The target is a DUF4352 domain-containing protein from Kurthia, with this sequence: MVNVEINEQGNFGNVHVEVDKVRMYPKSTRIYLFLYNKNDARIYLNDSSIKLYADGKEIPSKYEVLDQSIRLPRSLEPNKGTRGVMAFEVVPKDTKKLDLTFEMTMVNQKKPIQFSHEMNMEVIKK

The starting design is a 69-residue minibinder: MSREERRQRILRELRALYRELREAGASAEEIMRRLLREVDRLAGESEDEDEGENEPDINEFKAYVDRLV

Predicted complex (target, then binder):
């Protein structure tokens, strides 16, 4: 198992998102996130929008390997936070960059909230 | 340490961190972020050991934090 500390955060459409760490297990890659909903309406995570790219190549989702207790919830109430995991197939050993993207929606808005974050994996190879 | 003793220790640590953050004037968001990370650290640190026989239910601690904040 390889553990890469990221600790990067930002605000995306009044949702605070922190990428805490990436864990590379023998059979999966797991990304740990914190979300806080600063909107006045419930947000919904669009599961089908979740994409991971390793040096530009899409890595398939592996949601089914996660224990229910560590999965991100499908929605988040106003002014509430959550922490959870997104799971993917194993990324190539020599991967230099990971790009994580996903969308969140609210019933009272037409445009989805877009999240995109690039993670530099060069630090973990030392 | 028994499963119940471990559970009570985790709850005490979460309450202590909550009080510390409140006294420091941290926002509800920062408190939630810190407490949920601490749940992962406390339950995750023992997660490998507890995957055998006496794993604590991390969802219980997440729910506790949600009620606390």
């Amino acid at each position: 198992m390889v553990n890469v500390e990221i600790n990067e955060q930002g605000n995306f459409g009044n949702v605070h998102v922190e990428v805490d760490k990436v864990r590379m297990y023998p059979k999966s890659t797991r990304i740990y996130l914190f979300l806080y909903n600063k909107n006045d309406a419930r947000i919904y995570l669009n599961d089908s929008s979740i994409k991971l790219y390793a040096d530009g190549k899409e890595i398939p989702s592996k949601y089914e390997v996660l224990d229910q207790s560590i999965r991100l919830p499908r929605s988040l109430e106003p002014n509430k936070g959550t922490r959870g995991v997104m799971a993917f197939e194993v990324v190539p050993k020599d991967t230099k960059k990971l790009d994580l993207t996903f969308e969140m929606t609210m019933v009272n808005q037409k445009k989805p909230i877009q999240f995109s974050h690039e993670m530099n994996m060069e630090v973990i190879k030392k | 340490m028994s499963r119940e003793e471990r559970r009570q220790r985790i709850l005490r640590e979460l309450r202590a961190l909550y009080r510390e953050l409140r006294e420091a004037g941290a926002s509800a968001e920062e408190i939630m972020r810190r407490l949920l990370r601490e749940v992962d650290r406390l339950a995750g640190e023992s997660e490998d050991e507890d995957e055998g026989e006496n794993e604590p239910d991390i969802n219980e601690f997440k729910a506790y934090v949600d009620r606390l904040v």

The site lies across the target's beta strands. There, H16, F34 and Y36 form an aromatic patch, accompanied by acidic E18 and D20 and basic K21, R23, K80 and R83. The site extends toward Y25, R30 and a target loop carrying S69 and I70. The binder meets this surface with its second and third helices and the acidic loop between them. Nothing here is measured in a lab: every structure is modelled, and every effect is judged by computation. Each step makes one or more swaps in the parent sequence, meaning the best design so far.

The first step is R33L. On the binder's second helix, R33 forms a salt bridge with target E18 and rests against F34. R33L greatly weakens predicted binding to the target, and the variant has no reliable bound structure. Leucine could still meet an aromatic ring but cannot pair with a carboxylate, so the lost salt bridge is a likely cause.

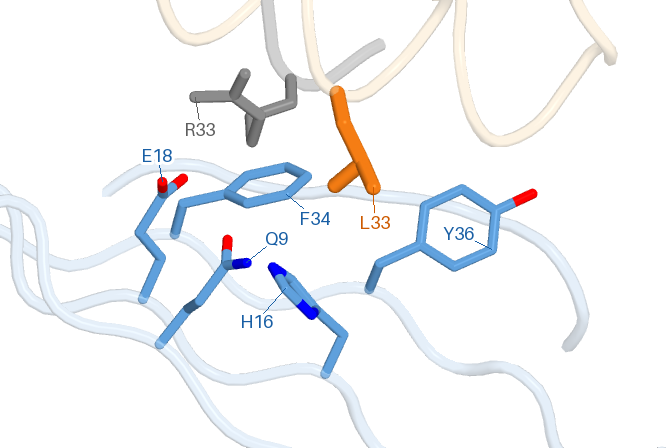
R33L near target E18, F34 and Y36, with the old side chain gray, the new one orange and target residues blue. In every panel, a dashed line is a polar contact in that particular model; the text goes by what most predictions agree on, which may be fewer bonds.

Next is M32R, at a methionine lying against target F34, Y36 and G81. It would seem that M32R leaves predicted affinity far lower. The binder can no longer be placed with confidence, plausibly because a charged group is costly to bury where a flexible, nonpolar chain covers aromatic rings.

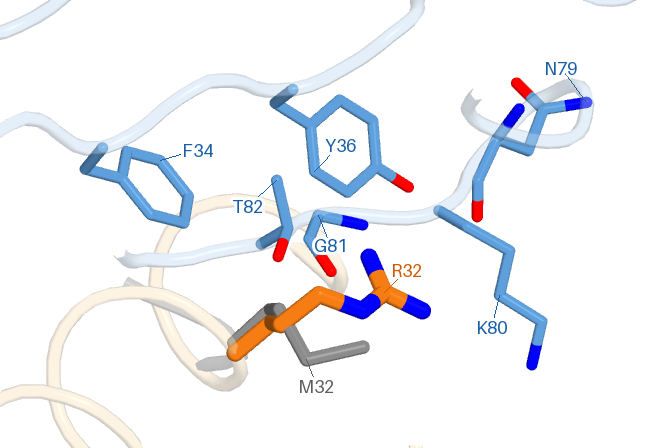
M32R, laid onto the parent's pose, near target F34, Y36 and G81.

L36A shortens a binder leucine that touches target F34, T82 and R83. The change seems to hurt modelled binding. The new contacts are uncertain, but alanine probably leaves a gap where leucine fills the space beside F34.

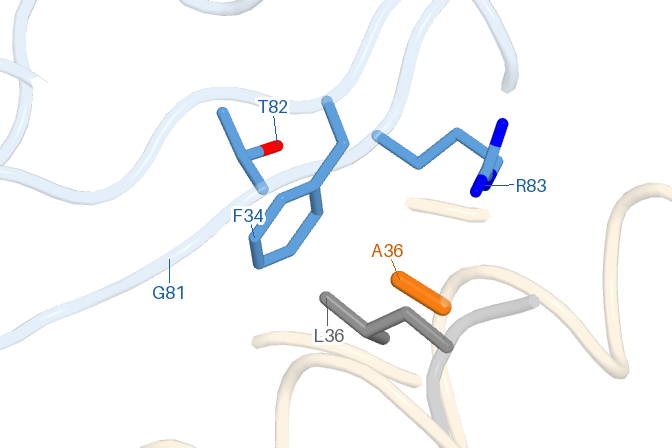
L36A beside target F34, T82 and R83.

In D40K+G44A+K62Y, binder D40 starts out paired with target K21 and R83, G44 has no lasting contact, and K62 hydrogen-bonds to the backbone of target S69 and R83. This form is predicted to grip the target far less tightly, with no dependable docking arrangement. A lysine facing basic residues suggests repulsion, although the three swaps cannot be separated.

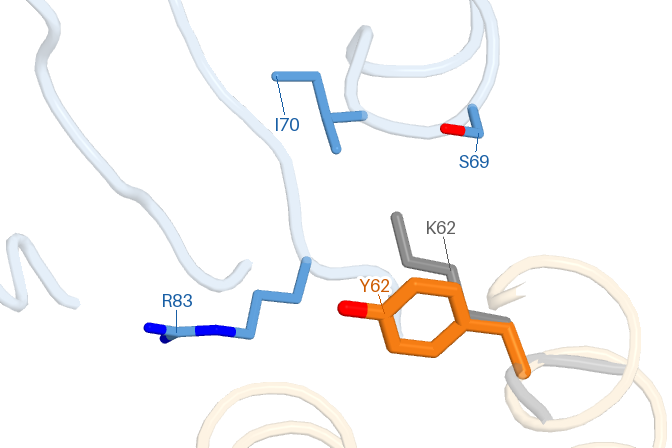
K62Y, laid onto the parent's pose, near target S69, I70 and R83.

R33N+L36Q+K62Y replaces the arginine paired with target E18, the leucine beside target F34, and the same backbone-binding lysine. The combination sharply weakens computed binding and yields no trustworthy complex. Losing a charge pair while making a hydrophobic contact polar could explain it. K62Y has again come with other swaps, so its own effect is unknown.

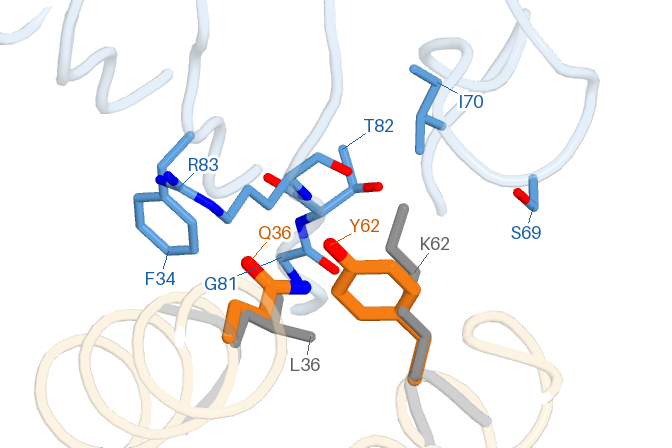
L36Q and K62Y, laid onto the parent's pose, near target F34, S69 and R83.

D66R reverses a charge on the third helix, where D66 holds target K80 through a salt bridge and a backbone hydrogen bond. It would seem that D66R leaves expected affinity much lower. The bound geometry is unresolved, but an attraction to K80 has presumably become a repulsion.

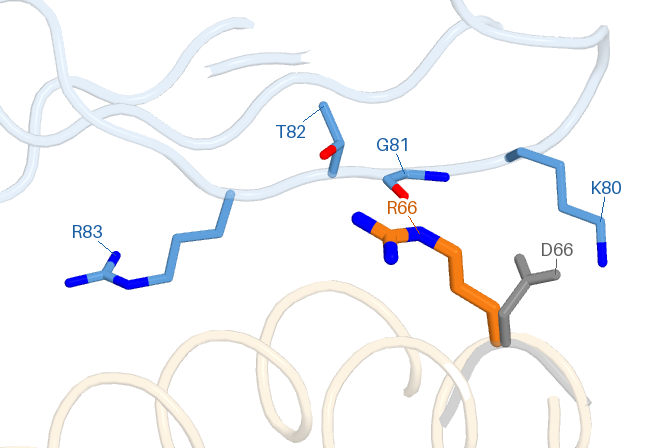
D66R, laid onto the parent's pose, near target K80, G81 and T82.

Y64R alters a third-helix tyrosine that makes no persistent contact with the target. The change seems to hurt predicted binding badly, leaving the binder's placement in doubt. Interface contacts do not explain this; perhaps the tyrosine supports the binder's own fold.

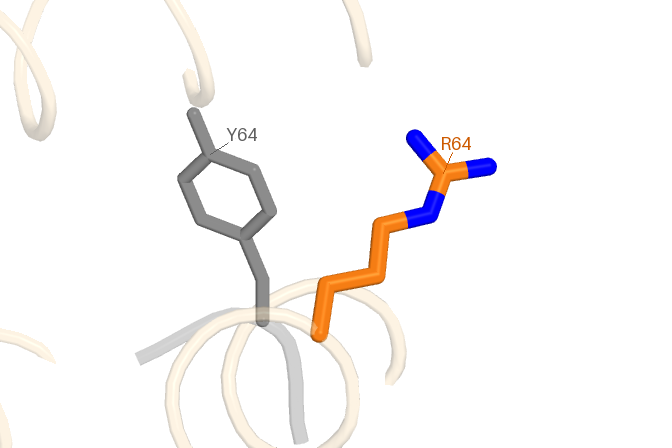
Y64R, laid onto the parent's pose, with no target residue close enough to draw.

L36F+E47M enlarges the leucine touching target F34, T82 and R83, and replaces a loop glutamate that grazes target I70. This form is predicted to grip about as tightly as the starting design, which remains the parent sequence. Binder F36 keeps the same partners, M47 finds no steady one, and M32 now reaches target K80. Read alongside L36A, this suggests that position 36 needs hydrophobic bulk but allows some freedom of shape.

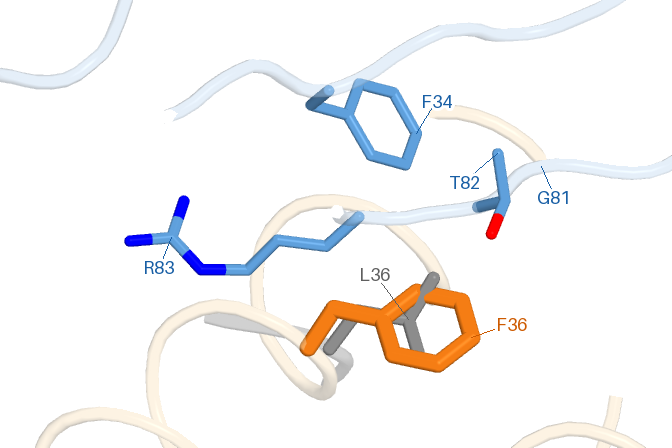
L36F beside target F34, T82 and R83.

E29L replaces a second-helix glutamate that hydrogen-bonds to target H16, leans on H16 and Y36, and pairs with K38. The swap greatly strengthens predicted binding, and this variant becomes the parent sequence. Binder L29 lies against target H16, F34 and Y36, while M32 loses touch with Y36. Covering the aromatic patch with a nonpolar side chain appears to be worth more than the polar bonds given up.

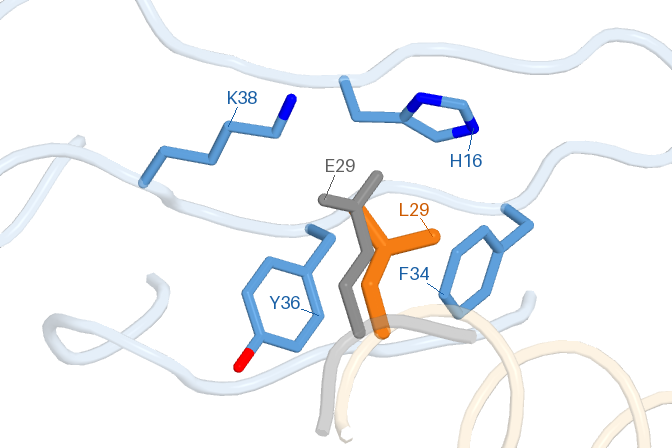
E29L among target H16, F34, Y36 and K38.

R33F+S46W+E51Q changes the arginine paired with target E18, a loop serine whose backbone bonds to target Y25, and a glutamate that brushes target R30. It would seem that these swaps leave computed affinity far lower. No convincing complex emerges. As with R33L, losing the E18 salt bridge may matter, though the bulky tryptophan could also disturb the loop.

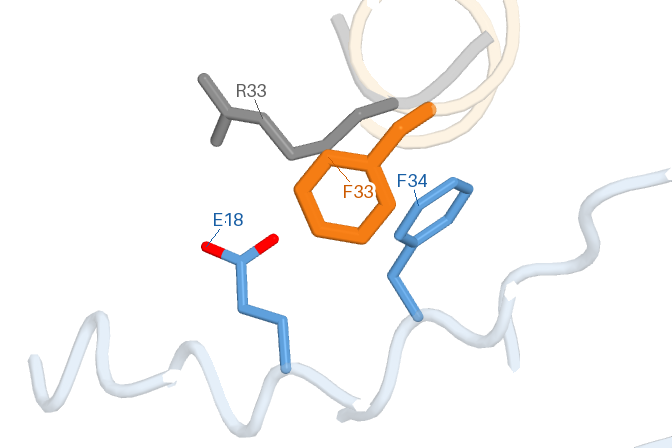
R33F, laid onto the parent's pose, near target E18 and F34.

L29E+E45G takes the leucine off the aromatic patch and removes a loop glutamate paired with target K21 and R23. The change seems to hurt predicted binding. Binder E29 recovers its original contacts, which leave out target F34, and G45 only skims R23. Undoing E29L is probably enough to explain the decline, so the glycine's role is unclear.

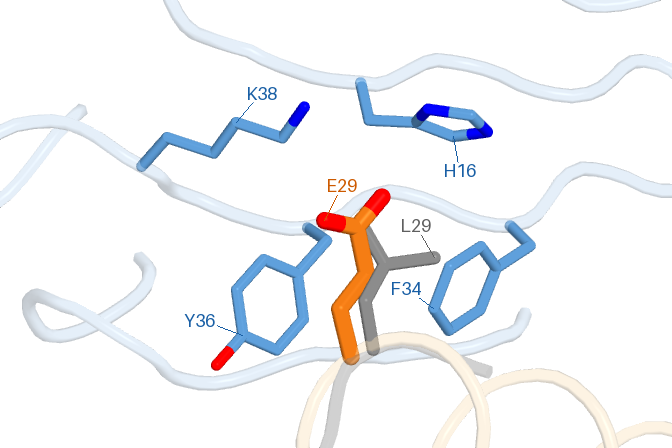
L29E among target H16, F34, Y36 and K38.

S46E+E49D+I58A includes a well-connected loop residue: binder E49 lies against target Y25 and K27, hydrogen-bonds to the K27 and S28 backbone and the S28 side chain, and pairs with R30. Binder S46 bonds to Y25, and I58 grazes target S69 and I70. This form is expected to grip far less tightly. D49 retains only a faint touch on Y25, E46 has no stable partner, and A58 hardly reaches S69. Elsewhere, binder R37 loses a bond to target N7, though M32 and D66 regain contacts. Aspartate may be too short to reach glutamate's partners, but the other swaps could share the cost.

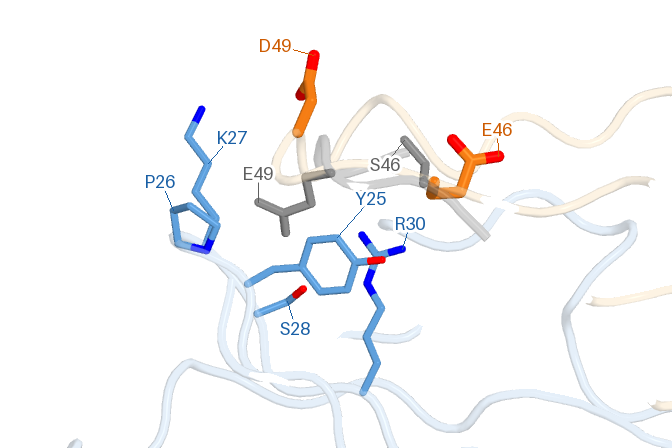
E49D and S46E near target Y25, K27, S28 and R30.

E45D+G52L shortens the glutamate paired with target K21 and R23 and replaces a loop glycine with no regular partner. The pair strengthens modelled binding and is carried into the parent sequence. Binder D45 keeps both salt bridges, while L52 settles against target Y25 and R30. Added nonpolar contact with the charge pairs preserved is a reasonable explanation, though neither swap is tested alone.

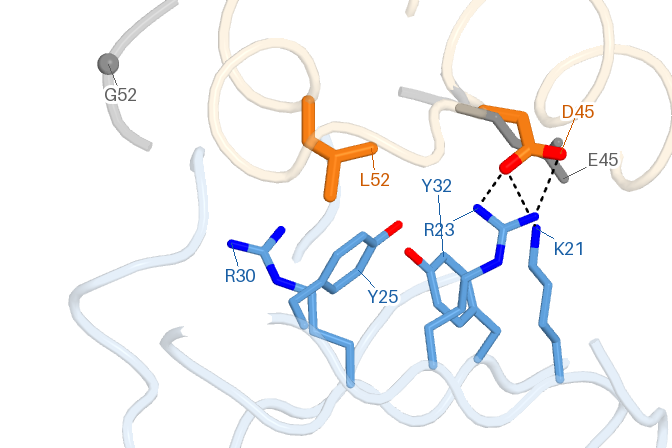
E45D and G52L near target K21, R23, Y25 and R30.

D45Q+L52Q puts a neutral amide in place of both that aspartate, paired with target K21 and R23, and that leucine, on Y25 and R30. It would seem that this leaves predicted affinity lower. Binder Q45 makes only a hydrogen bond to R23, Q52 brushes target V65 and D67, and E53 loses its salt bridge to R30. New links from binder D50 to target K27 and binder N54 to target S69 apparently do not make up for the missing charge and hydrophobic surface.

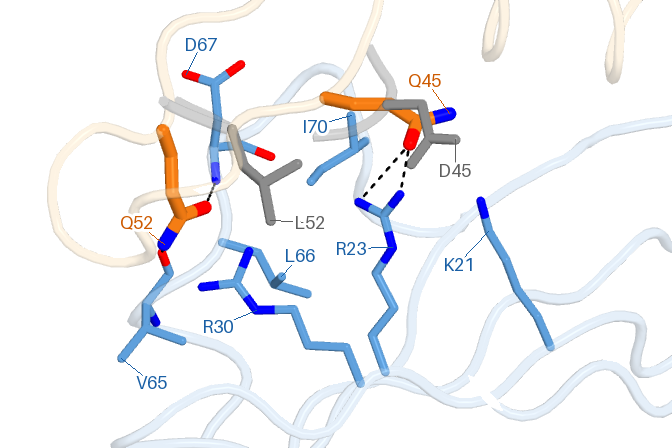
L52Q and D45Q near target K21, R23, R30, V65 and D67.

In E13A+E53Y+I58M, first-helix E13 has no steady target partner, E53 pairs with target R30 and touches D67, and I58 just reaches target S69. The change seems to help computed binding, and all three swaps enter the parent sequence. Binder Y53 now rests on target I70, M58 on S69 and R37 on R83, while A13 stays out of contact. Closer packing against the target's loop may be responsible, but no single swap can take the credit.

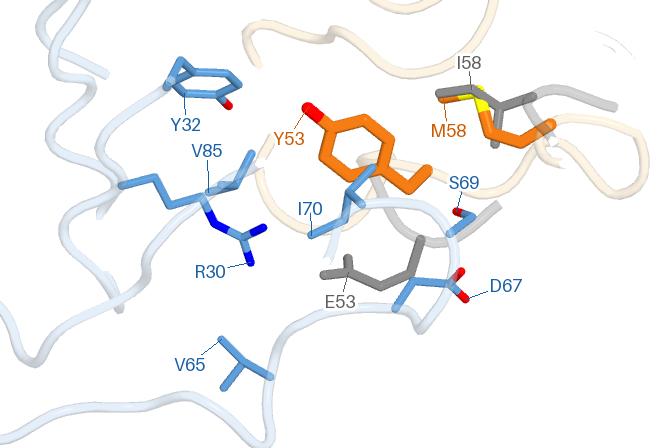
E53Y and I58M near target R30, D67, S69 and I70.

L29H+E49Y+M58N replaces the leucine on the aromatic patch, the glutamate bonded to target K27 and S28, and the methionine against target S69. Together they severely weaken predicted binding, and no bound arrangement can be trusted. Two nonpolar contacts become polar, and tyrosine is unlikely to reproduce a carboxylate's hydrogen bonds; any of these could contribute.

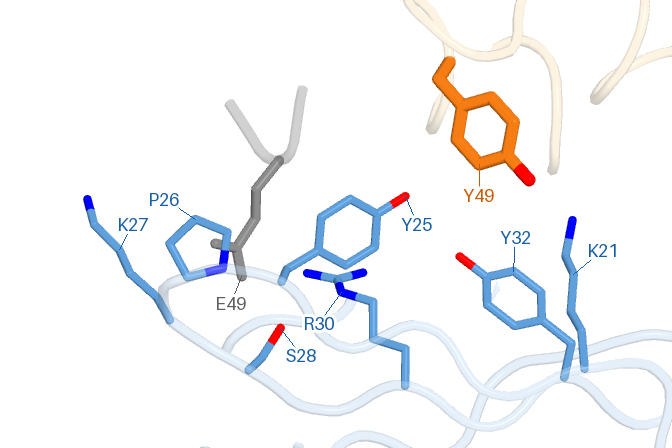
E49Y, laid onto the parent's pose, near target Y25, K27 and S28.

R37K+D45K+K62M changes the arginine paired with target D20, the aspartate paired with target K21 and R23, and the lysine bonded to the backbone of target S69. It would seem that this leaves modelled affinity far lower. The binder shifts on the target: K37 and K45 have no lasting partners, M62 touches target R83, and the backbone bond to target Y25 passes from binder S46 to E47. Charge reversal at position 45 is a plausible cause, though the other lost polar contacts may also count.

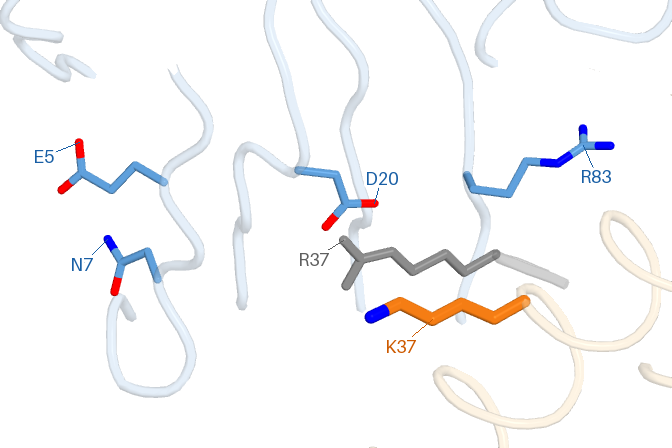
R37K near target N7, D20 and R83.

The best design overall carries E13A+E29L+E45D+G52L+E53Y+I58M. Its interface is confidently modelled, and it is predicted to bind far better than the starting design. Its sequence is: MSREERRQRILRALRALYRELREAGASALEIMRRLLREVDRLAGDSEDEDELYNEPDMNEFKAYVDRLV

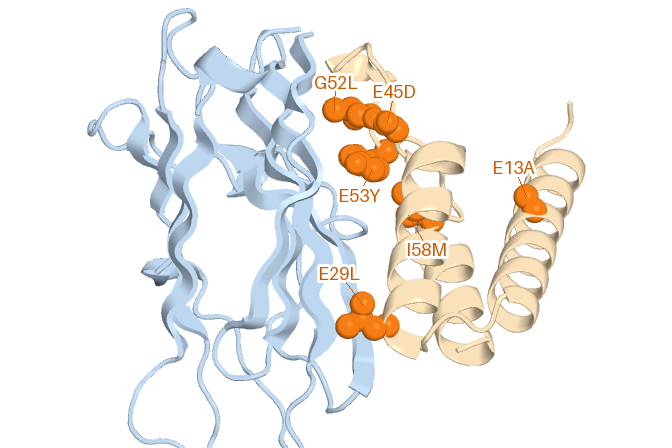
The whole final complex, with the target pale blue, the binder pale orange and side chains that differ from the start as orange spheres.

For this target, the predictions favor a nonpolar helix face over the H16, F34 and Y36 patch: leucine at binder position 29, methionine at 32, and leucine or phenylalanine at 36. Around it they favor complementary charges, most clearly binder R33 against target E18. With support only from combined swaps, they also favor R37 against target D20, acids at 40 and 45 facing target R83, K21 and R23, and K62 at the target's S69 backbone. The same caution applies to glutamate at 49 for target K27 and S28, and to bulky L52, Y53 and M58 for target Y25, R30, I70 and S69.

The predictions argue against charge at binder positions 29 and 32, a small side chain at 36, an uncharged one at 33, and basic residues facing the target's lysines and arginines. They also favor keeping binder Y64 and D66 over arginine, even though neither is among the final design's steady contacts.